Side-chain substitutions in a minibinder against a TrkA-N domain protein

The target is a TrkA-N domain protein from Natronomonas.

Target sequence: MSDHIIIVGGGRVGRHTAVELNPSRHTISVIERDAEQCENFPNHLASDVIEGDGTDLDVFEAANPALADAVLGVTNDTATNLAVCELTKELSENTRTMARIAHDGEQDYAHLGHVDNIIYPPAVAAEVAVDRITADLLSARRP

Starting binder sequence: GVREIKAKNFEEFVEIIRKIDGNESVTDEDVIEQSGGKPSPRKLMFYESDKYIFVLGPRLNKVTVYELPQ

Structure prediction before any mutation:
């Protein structure tokens, strides 16, 4: 019925992703190592947050990644994000993976079997900004 | 690019980092600090330099090397 999504990293990207995904269509697990960041989640998500290091197999396996539909490595640390994607595919070839990267270079990672999706947040933000301002300028010309 | 290299253990992982990155000053402790814990078969180890990201996979037997854009 619903997709199960594991989010590794409870910072700004991970927390906003969890909030956007939680309306009854997805179940989520969030893995965050920093106890203060764990406390930043809204109350209705609190029981979905696992405090721990997502690169530690004992912690990662607690979220049942082999049964998940997707694992998103979205910490601020590119190496951690790539490592959790590798770990996911080692445990389950069919689980989809995403890695947030800190450097513009998505084509350098596109041939990896263990990373299905790459996001570089500055590029995503730039695309959205260009789309929105160009649409806004076109609307302003059409009374 | 990306390449995969066999390793036998954590010590060989650090040797691979030193050789590929060209930085003989990298220590076991540097890698442990970045990885957030000591090596074990239940912990992925990793290290980022200016030029590369290195990941030692589970069972401590495979290193993936990601070349960073310049």
């Amino acid at each position: 019925m619903s997709d199960h999504i594991i989010i590794v990293g409870g910072g700004r990207v991970g927390r906003h992703t969890a909030v956007e995904l939680n309306p009854s269509r997805h179940t989520i697990s969030v893995i965050e190592r920093d106890a203060e960041q764990c406390e930043n989640f809204p109350n209705h998500l609190a029981s979905d947050v696992i405090e721990g290091d997502g690169t530690d197999l004992d912690v990662f396996e607690a979220a049942n990644p082999a049964l998940a539909d997707a694992v998103l490595g979205v910490t601020n640390d590119t190496a951690t994000n790539l490592a959790v994607c590798e770990l996911t595919k080692e445990l389950s070839e069919n689980t989809r993976t995403m890695a947030r990267i800190a450097h513009d270079g998505e084509q350098d990672y596109a041939h990896l079997g263990h990373v299905d999706n790459i996001i570089y947040p500055p590029a995503v933000a730039a695309e959205v900004a260009v789309d929105r301002i160009t649409a806004d300028l076109l609307s302003a010309r059409r009374p | 690019g990306v390449r995969e290299i066999k390793a036998k253990n954590f010590e060989e992982f650090v040797e691979i980092i030193r050789k590929i990155d060209g930085n003989e000053s990298v220590t076991d402790e540097d890698v442990i600090e970045q990885s957030g814990g000591k090596p074990s078969p239940r912990k992925l180890m990793f290290y980022e330099s200016d030029k590369y990201i290195f990941v030692l996979g589970p069972r401590l037997n495979k290193v993936t090397v990601y070349e960073l854009p310049q």

All structures and binding effects described here are computed, and none has been measured.

The first mutant is L44F. In the starting design, which serves as the baseline, this loop leucine of the binder lies against the target's A83 and L87 and forms a backbone hydrogen bond with its T55. Predicted affinity is lower. Phenylalanine keeps the same partners, so the contacts alone do not explain the loss, although a rigid ring may fit less comfortably than leucine.

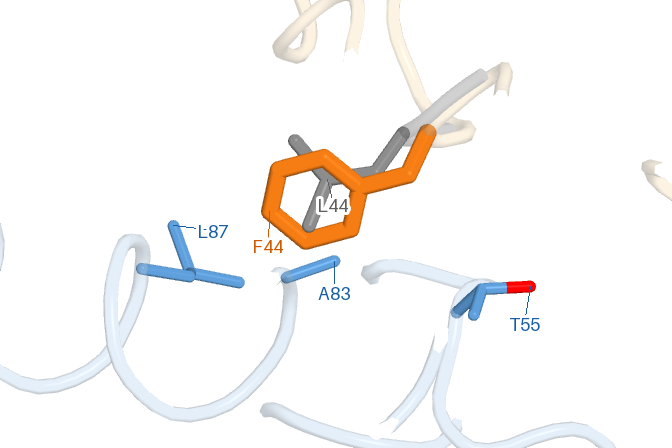
L44F beside target T55, A83 and L87, with the old side chain in gray, the new one in orange and target residues in blue. The close-ups each come from a single predicted structure, whose polar contacts are dashed; the discussion ignores those that don't recur across predictions.

K43L/E48R changes two charged binder residues. K43, in a loop, forms a salt bridge with target D53 and a hydrogen bond to T55, while E48, on strand 2, hydrogen-bonds to target H103 close to the like-charged D77. The pair is disfavored by the calculation. L43 only rests against target D56, R48 grazes T78 and H103, and the binder's F46 and L68 also lose contacts. The lost polar bonds probably outweigh any relief of repulsion.

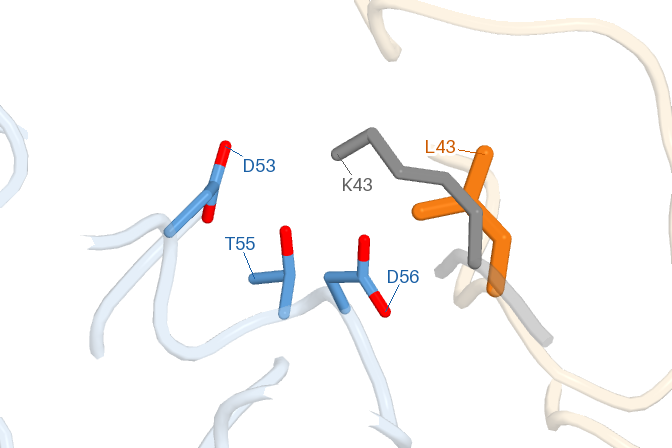
K43L with target D53, T55 and D56.

In I53T/Y66E, binder I53 on strand 3 starts against target T78, A79 and L82. Y66, on strand 4, sits among target L82, Y109, L112 and H114 and hydrogen-bonds to E86 and H114. The modelled interface deteriorates sharply, and the binder can no longer be placed reliably. Both substitutions remove nonpolar surface, and one would bring a negative charge near target E86, but their effects cannot be separated.

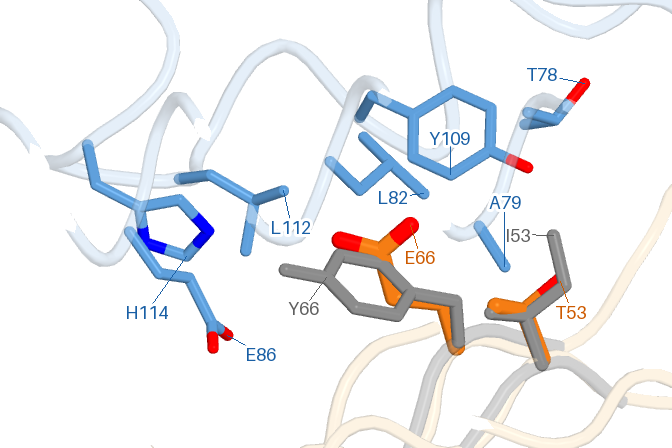
Y66E and I53T laid onto the baseline's pose, with target T78, A79, L82, E86, Y109, L112 and H114.

T64N alters a strand 4 threonine that hydrogen-bonds to target E86. The substitution is predicted to stabilize the complex, and the mutant becomes the baseline. Asparagine keeps the bond and also settles against the glutamate. Its amide reaches farther than the threonine hydroxyl, which plausibly allows a closer fit.

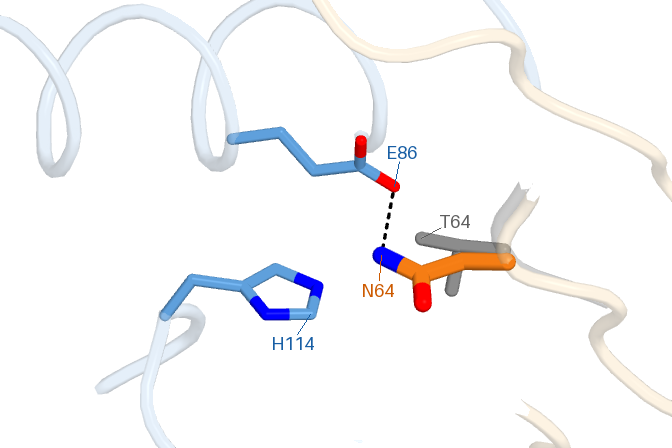
T64N with target E86 and H114.

L68N replaces a loop leucine near the binder's C terminus that leans on target H103. Predicted affinity falls, and leucine stays. The asparagine does hydrogen-bond to H103, but a bond at an exposed edge competes with water and may be worth less than the nonpolar contact it replaces.

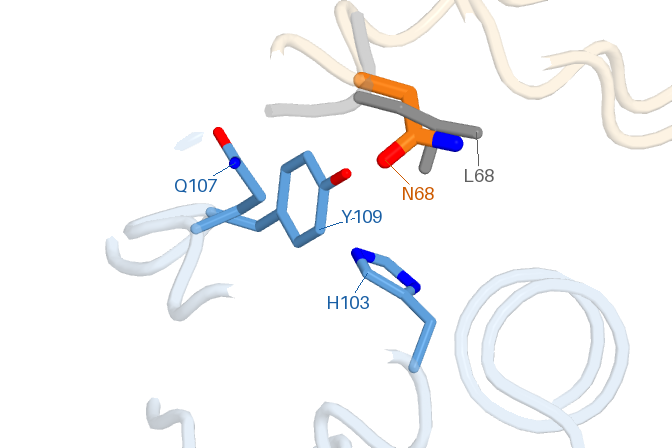
L68N with target H103, Q107 and Y109.

F46H/V55I involves neighboring strands of the binder. F46, on strand 2, touches target T55 and A79, and V55, on strand 3, touches target A83 and E86. The calculation favors this mutant, and both substitutions join T64N in the baseline. H46 retains only the A79 contact, whereas I55 extends to target L82. The extra carbon of isoleucine may fill space against the helix, though neither substitution is tested alone.

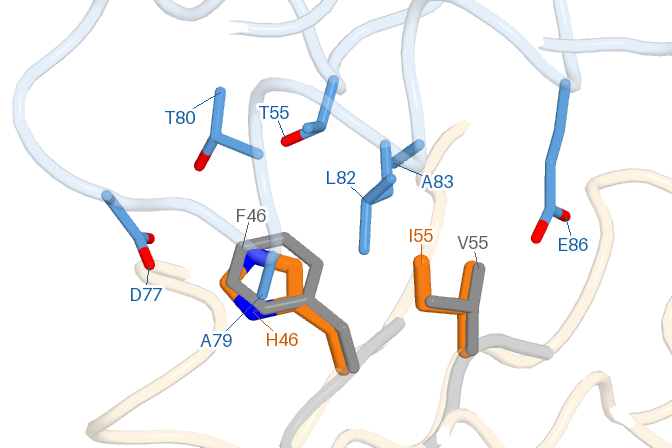
F46H and V55I with target T55, D77, A79, T80, L82, A83 and E86.

N64Y/Y66W enlarges two strand 4 residues. Both hydrogen-bond to target E86 in the baseline, and Y66 also bonds to H114 while lying against L82, Y109 and L112. Predicted affinity is much lower. Y64 still touches E86 but bonds to E90 instead. W66 keeps the nonpolar partners and adds target V115, yet loses the tyrosine's hydrogen bonds, and contacts shift around the binder's C terminus. The added bulk seems a poor exchange for the polar network around E86.

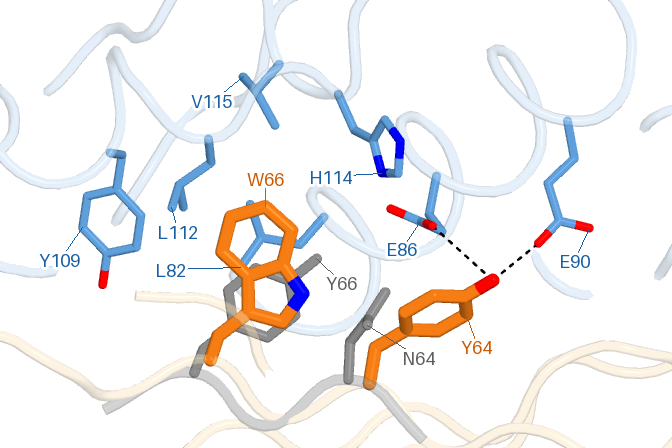
Y66W and N64Y with target L82, E86, E90, Y109, L112, H114 and V115.

The mutant K43I/L68R changes the lysine that engages target D53 and T55, along with the leucine that in this baseline only brushes target E106 and Y109. The combination is predicted to destabilize the complex. R68 gains a hydrogen bond to H103 and a salt bridge with E106, while I43 merely touches target D56. As with K43L, a nonpolar residue has replaced a lysine facing acidic groups, which is a likely cost, though again not an isolated one.

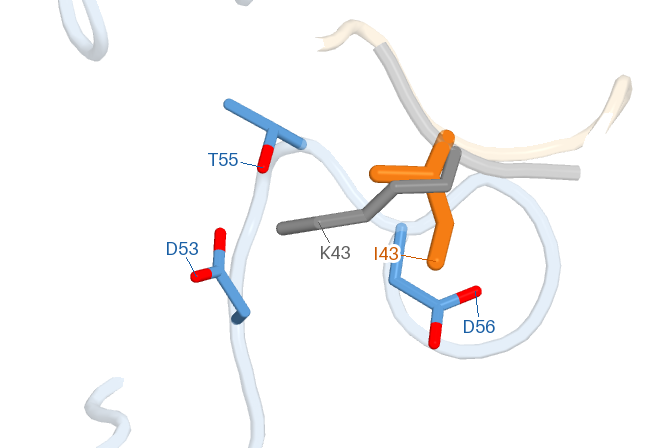
K43I with target D53, T55 and D56.

V2I lengthens a residue in the binder's N-terminal loop that contacts target L112. Predicted affinity is essentially unchanged, and the baseline keeps valine. Isoleucine meets the same leucine and finds no further partner, so its extra carbon appears to add little.

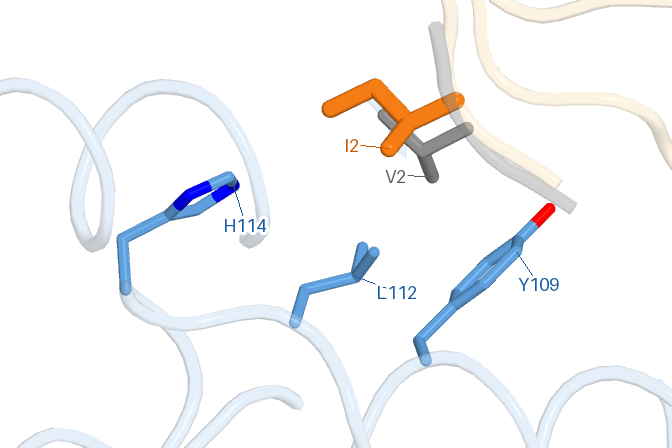
V2I with target Y109, L112 and H114.

E67K reverses the charge of a strand 4 residue whose link to the target is a backbone hydrogen bond to Y109. The calculation is about neutral, and the substitution is not kept. K67 has no persistent contact with the target, suggesting that neither that bond nor the charge here matters much.

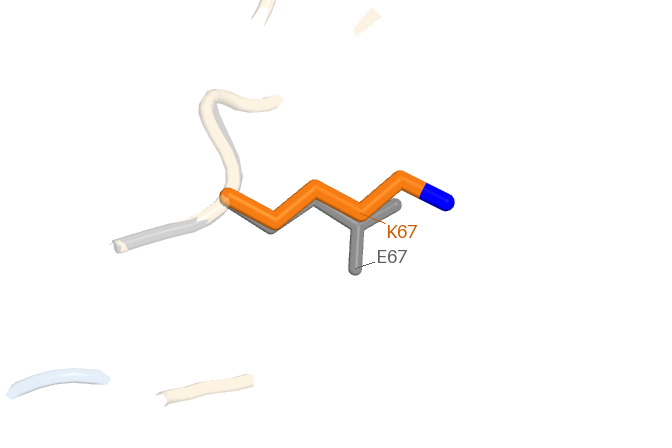
E67K, with no target residue near enough to be drawn.

P41K/L68M alters two loop residues with only glancing contacts, P41 with target L57 and L68 with target E106 and Y109. The modelled interface deteriorates. K41 finds no lasting partner and M68 lies against target H103. Binder Y66 gains contact with H114, while E67 and P69 lose their contacts with Y109 and E106. These small shifts give no clear explanation, although removing proline could loosen the loop that carries binder R42, K43 and L44.

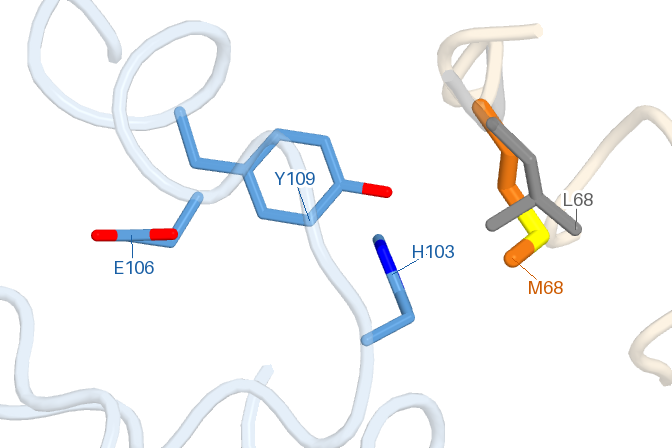
L68M with target H103, E106 and Y109.

L44I/I55F changes two binder residues that share target A83, with L44 also touching L87 and I55 touching L82 and E86. The mutant is strongly disfavored by the calculation. I44 keeps the leucine's contacts, but F55 loses E86, and the binder's I53 and Y66 both come away from target L82. New polar links, from binder H46 to T80 and from K62 to E90, do not compensate. The ring may be too bulky and prop the sheet off the helix.

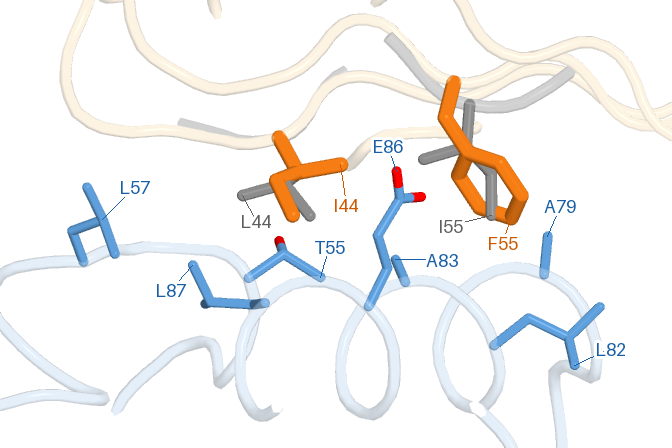
I55F and L44I with target T55, L57, A79, L82, A83, E86 and L87.

L44I/I53V combines the same leucine substitution with a shortening of binder I53, which spans target T78, A79 and L82. Predicted affinity is lower. I44 again preserves its contacts and V53 no longer reaches T78, while binder K62 gains a salt bridge with E90 and E67 loses its bond to Y109. Either the shorter side chain or the altered branching at position 44 could be responsible. The milder loss than in L44I/I55F is consistent with F55 being especially costly.

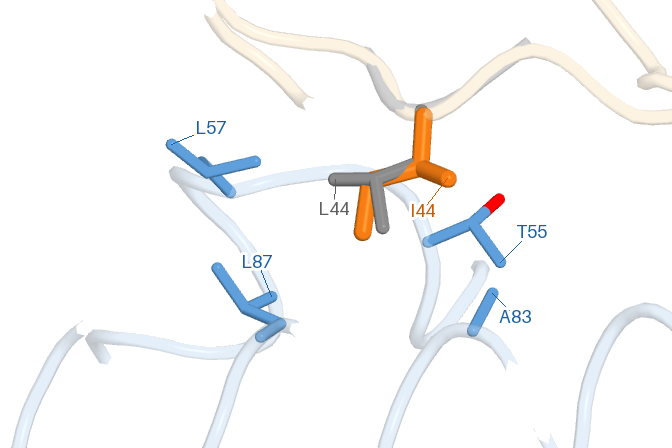
L44I with target T55, L57, A83 and L87.

R42H replaces a loop arginine that forms salt bridges with target D58 and E61, rests along target L57 and hydrogen-bonds to its backbone. This is predicted to destabilize the complex. Histidine keeps only the backbone bond, and a new salt bridge from binder K62 to E90 does not make up the difference. Shorter and mostly uncharged, histidine probably cannot serve this acidic patch.

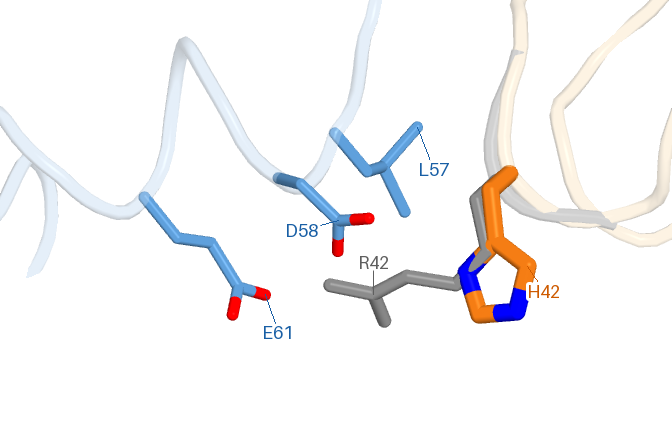
R42H with target L57, D58 and E61.

G57N adds a side chain on strand 3 of the binder, where glycine has no stable contact with the target. The modelled interface improves, and the substitution is carried into the baseline. N57 hydrogen-bonds to target E90. Binder R59 now meets target L57, L60 meets E90 and H46 bonds to T80, although E67 loses its bond to Y109. The amide appears to recruit an underused carboxylate and may also help position the adjoining loop.

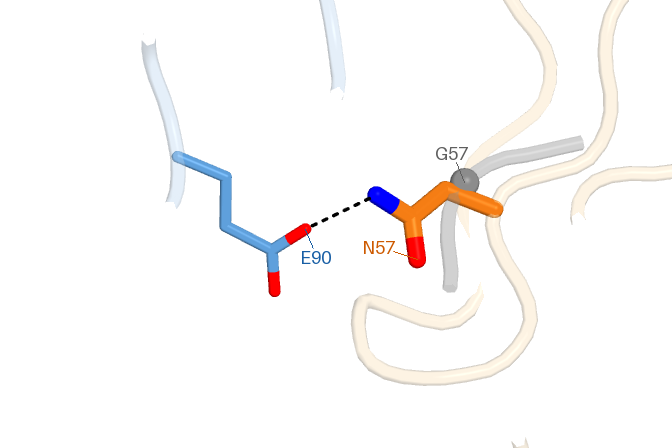
G57N with target E90.

L44K/Y66A substitutes the binder leucine that covers target A83 and L87 and the tyrosine that engages target L82, E86, Y109, L112 and H114. Predicted affinity is far lower, and the calculation finds no dependable binding arrangement. A charge at a nonpolar contact and the removal of a well-enclosed ring are both plausible causes.

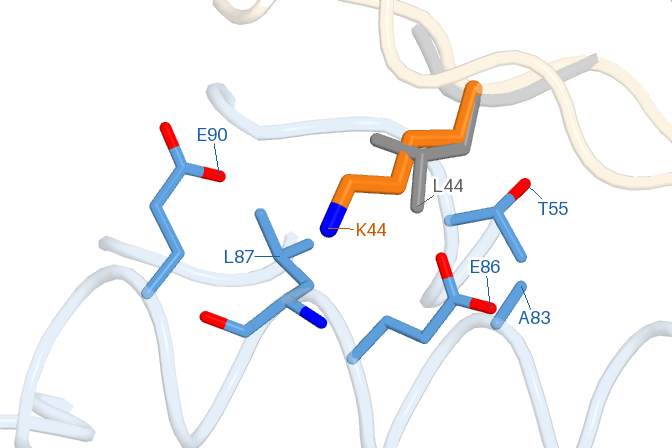
L44K laid onto the baseline's pose, with target T55, A83, E86, L87 and E90.

E48F replaces the strand 2 glutamate that hydrogen-bonds to target H103 while lying near target D77. The calculation disfavors it, so glutamate is retained. F48 touches H103 without the bond, and binder H46 switches its hydrogen bond from T80 to D77. As E48R also hints, the bond to H103 may be worth more than the neighboring like charge costs.

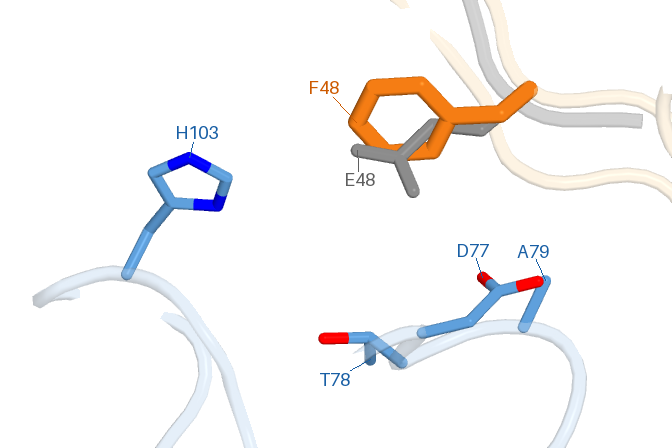
E48F with target D77, T78, A79 and H103.

The best design overall is F46H/V55I/G57N/T64N, which has a confidently modelled interface and much higher predicted affinity than the starting binder.

Final binder sequence: GVREIKAKNFEEFVEIIRKIDGNESVTDEDVIEQSGGKPSPRKLMHYESDKYIFILNPRLNKVNVYELPQ

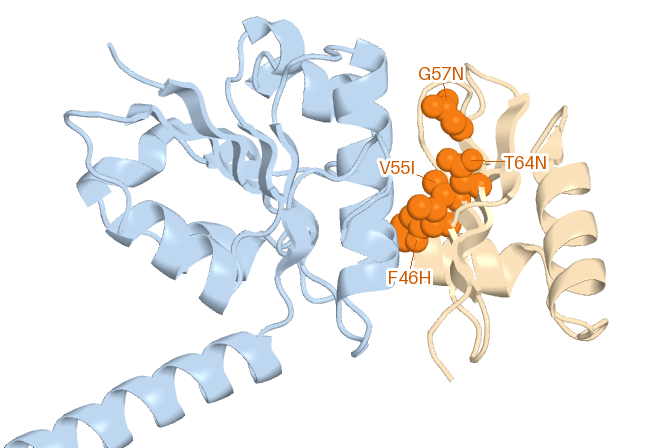
The final complex, with the target in pale blue, the binder in pale orange and side chains that differ from the start as orange spheres.

The predictions favor a binder that covers the target's helix from T78 to L87 with medium-sized aliphatic side chains, namely leucine at binder position 44 and isoleucine at 53 and 55. Beside these, binder Y66 supplies a ring for target L82, Y109 and L112 and a hydroxyl for E86 and H114. Every mutant that replaces it fares much worse in the calculation, though each carries a second substitution.

Around this core, the calculation favors positive charge at binder R42 and K43, facing target D58, E61 and D53, and asparagines at binder positions 57 and 64, facing target E90 and E86. Binder E48 is best left bonded to target H103, H46 is accommodated beside A79 and T80, and no tested mutant improves on leucine at 68. Positions 2 and 67 tolerate the substitutions tried. The predictions argue against aromatic rings at binder positions 44 and 55, against shrinking the central nonpolar residues or giving them a charge, and against trading established salt bridges and hydrogen bonds for bulk.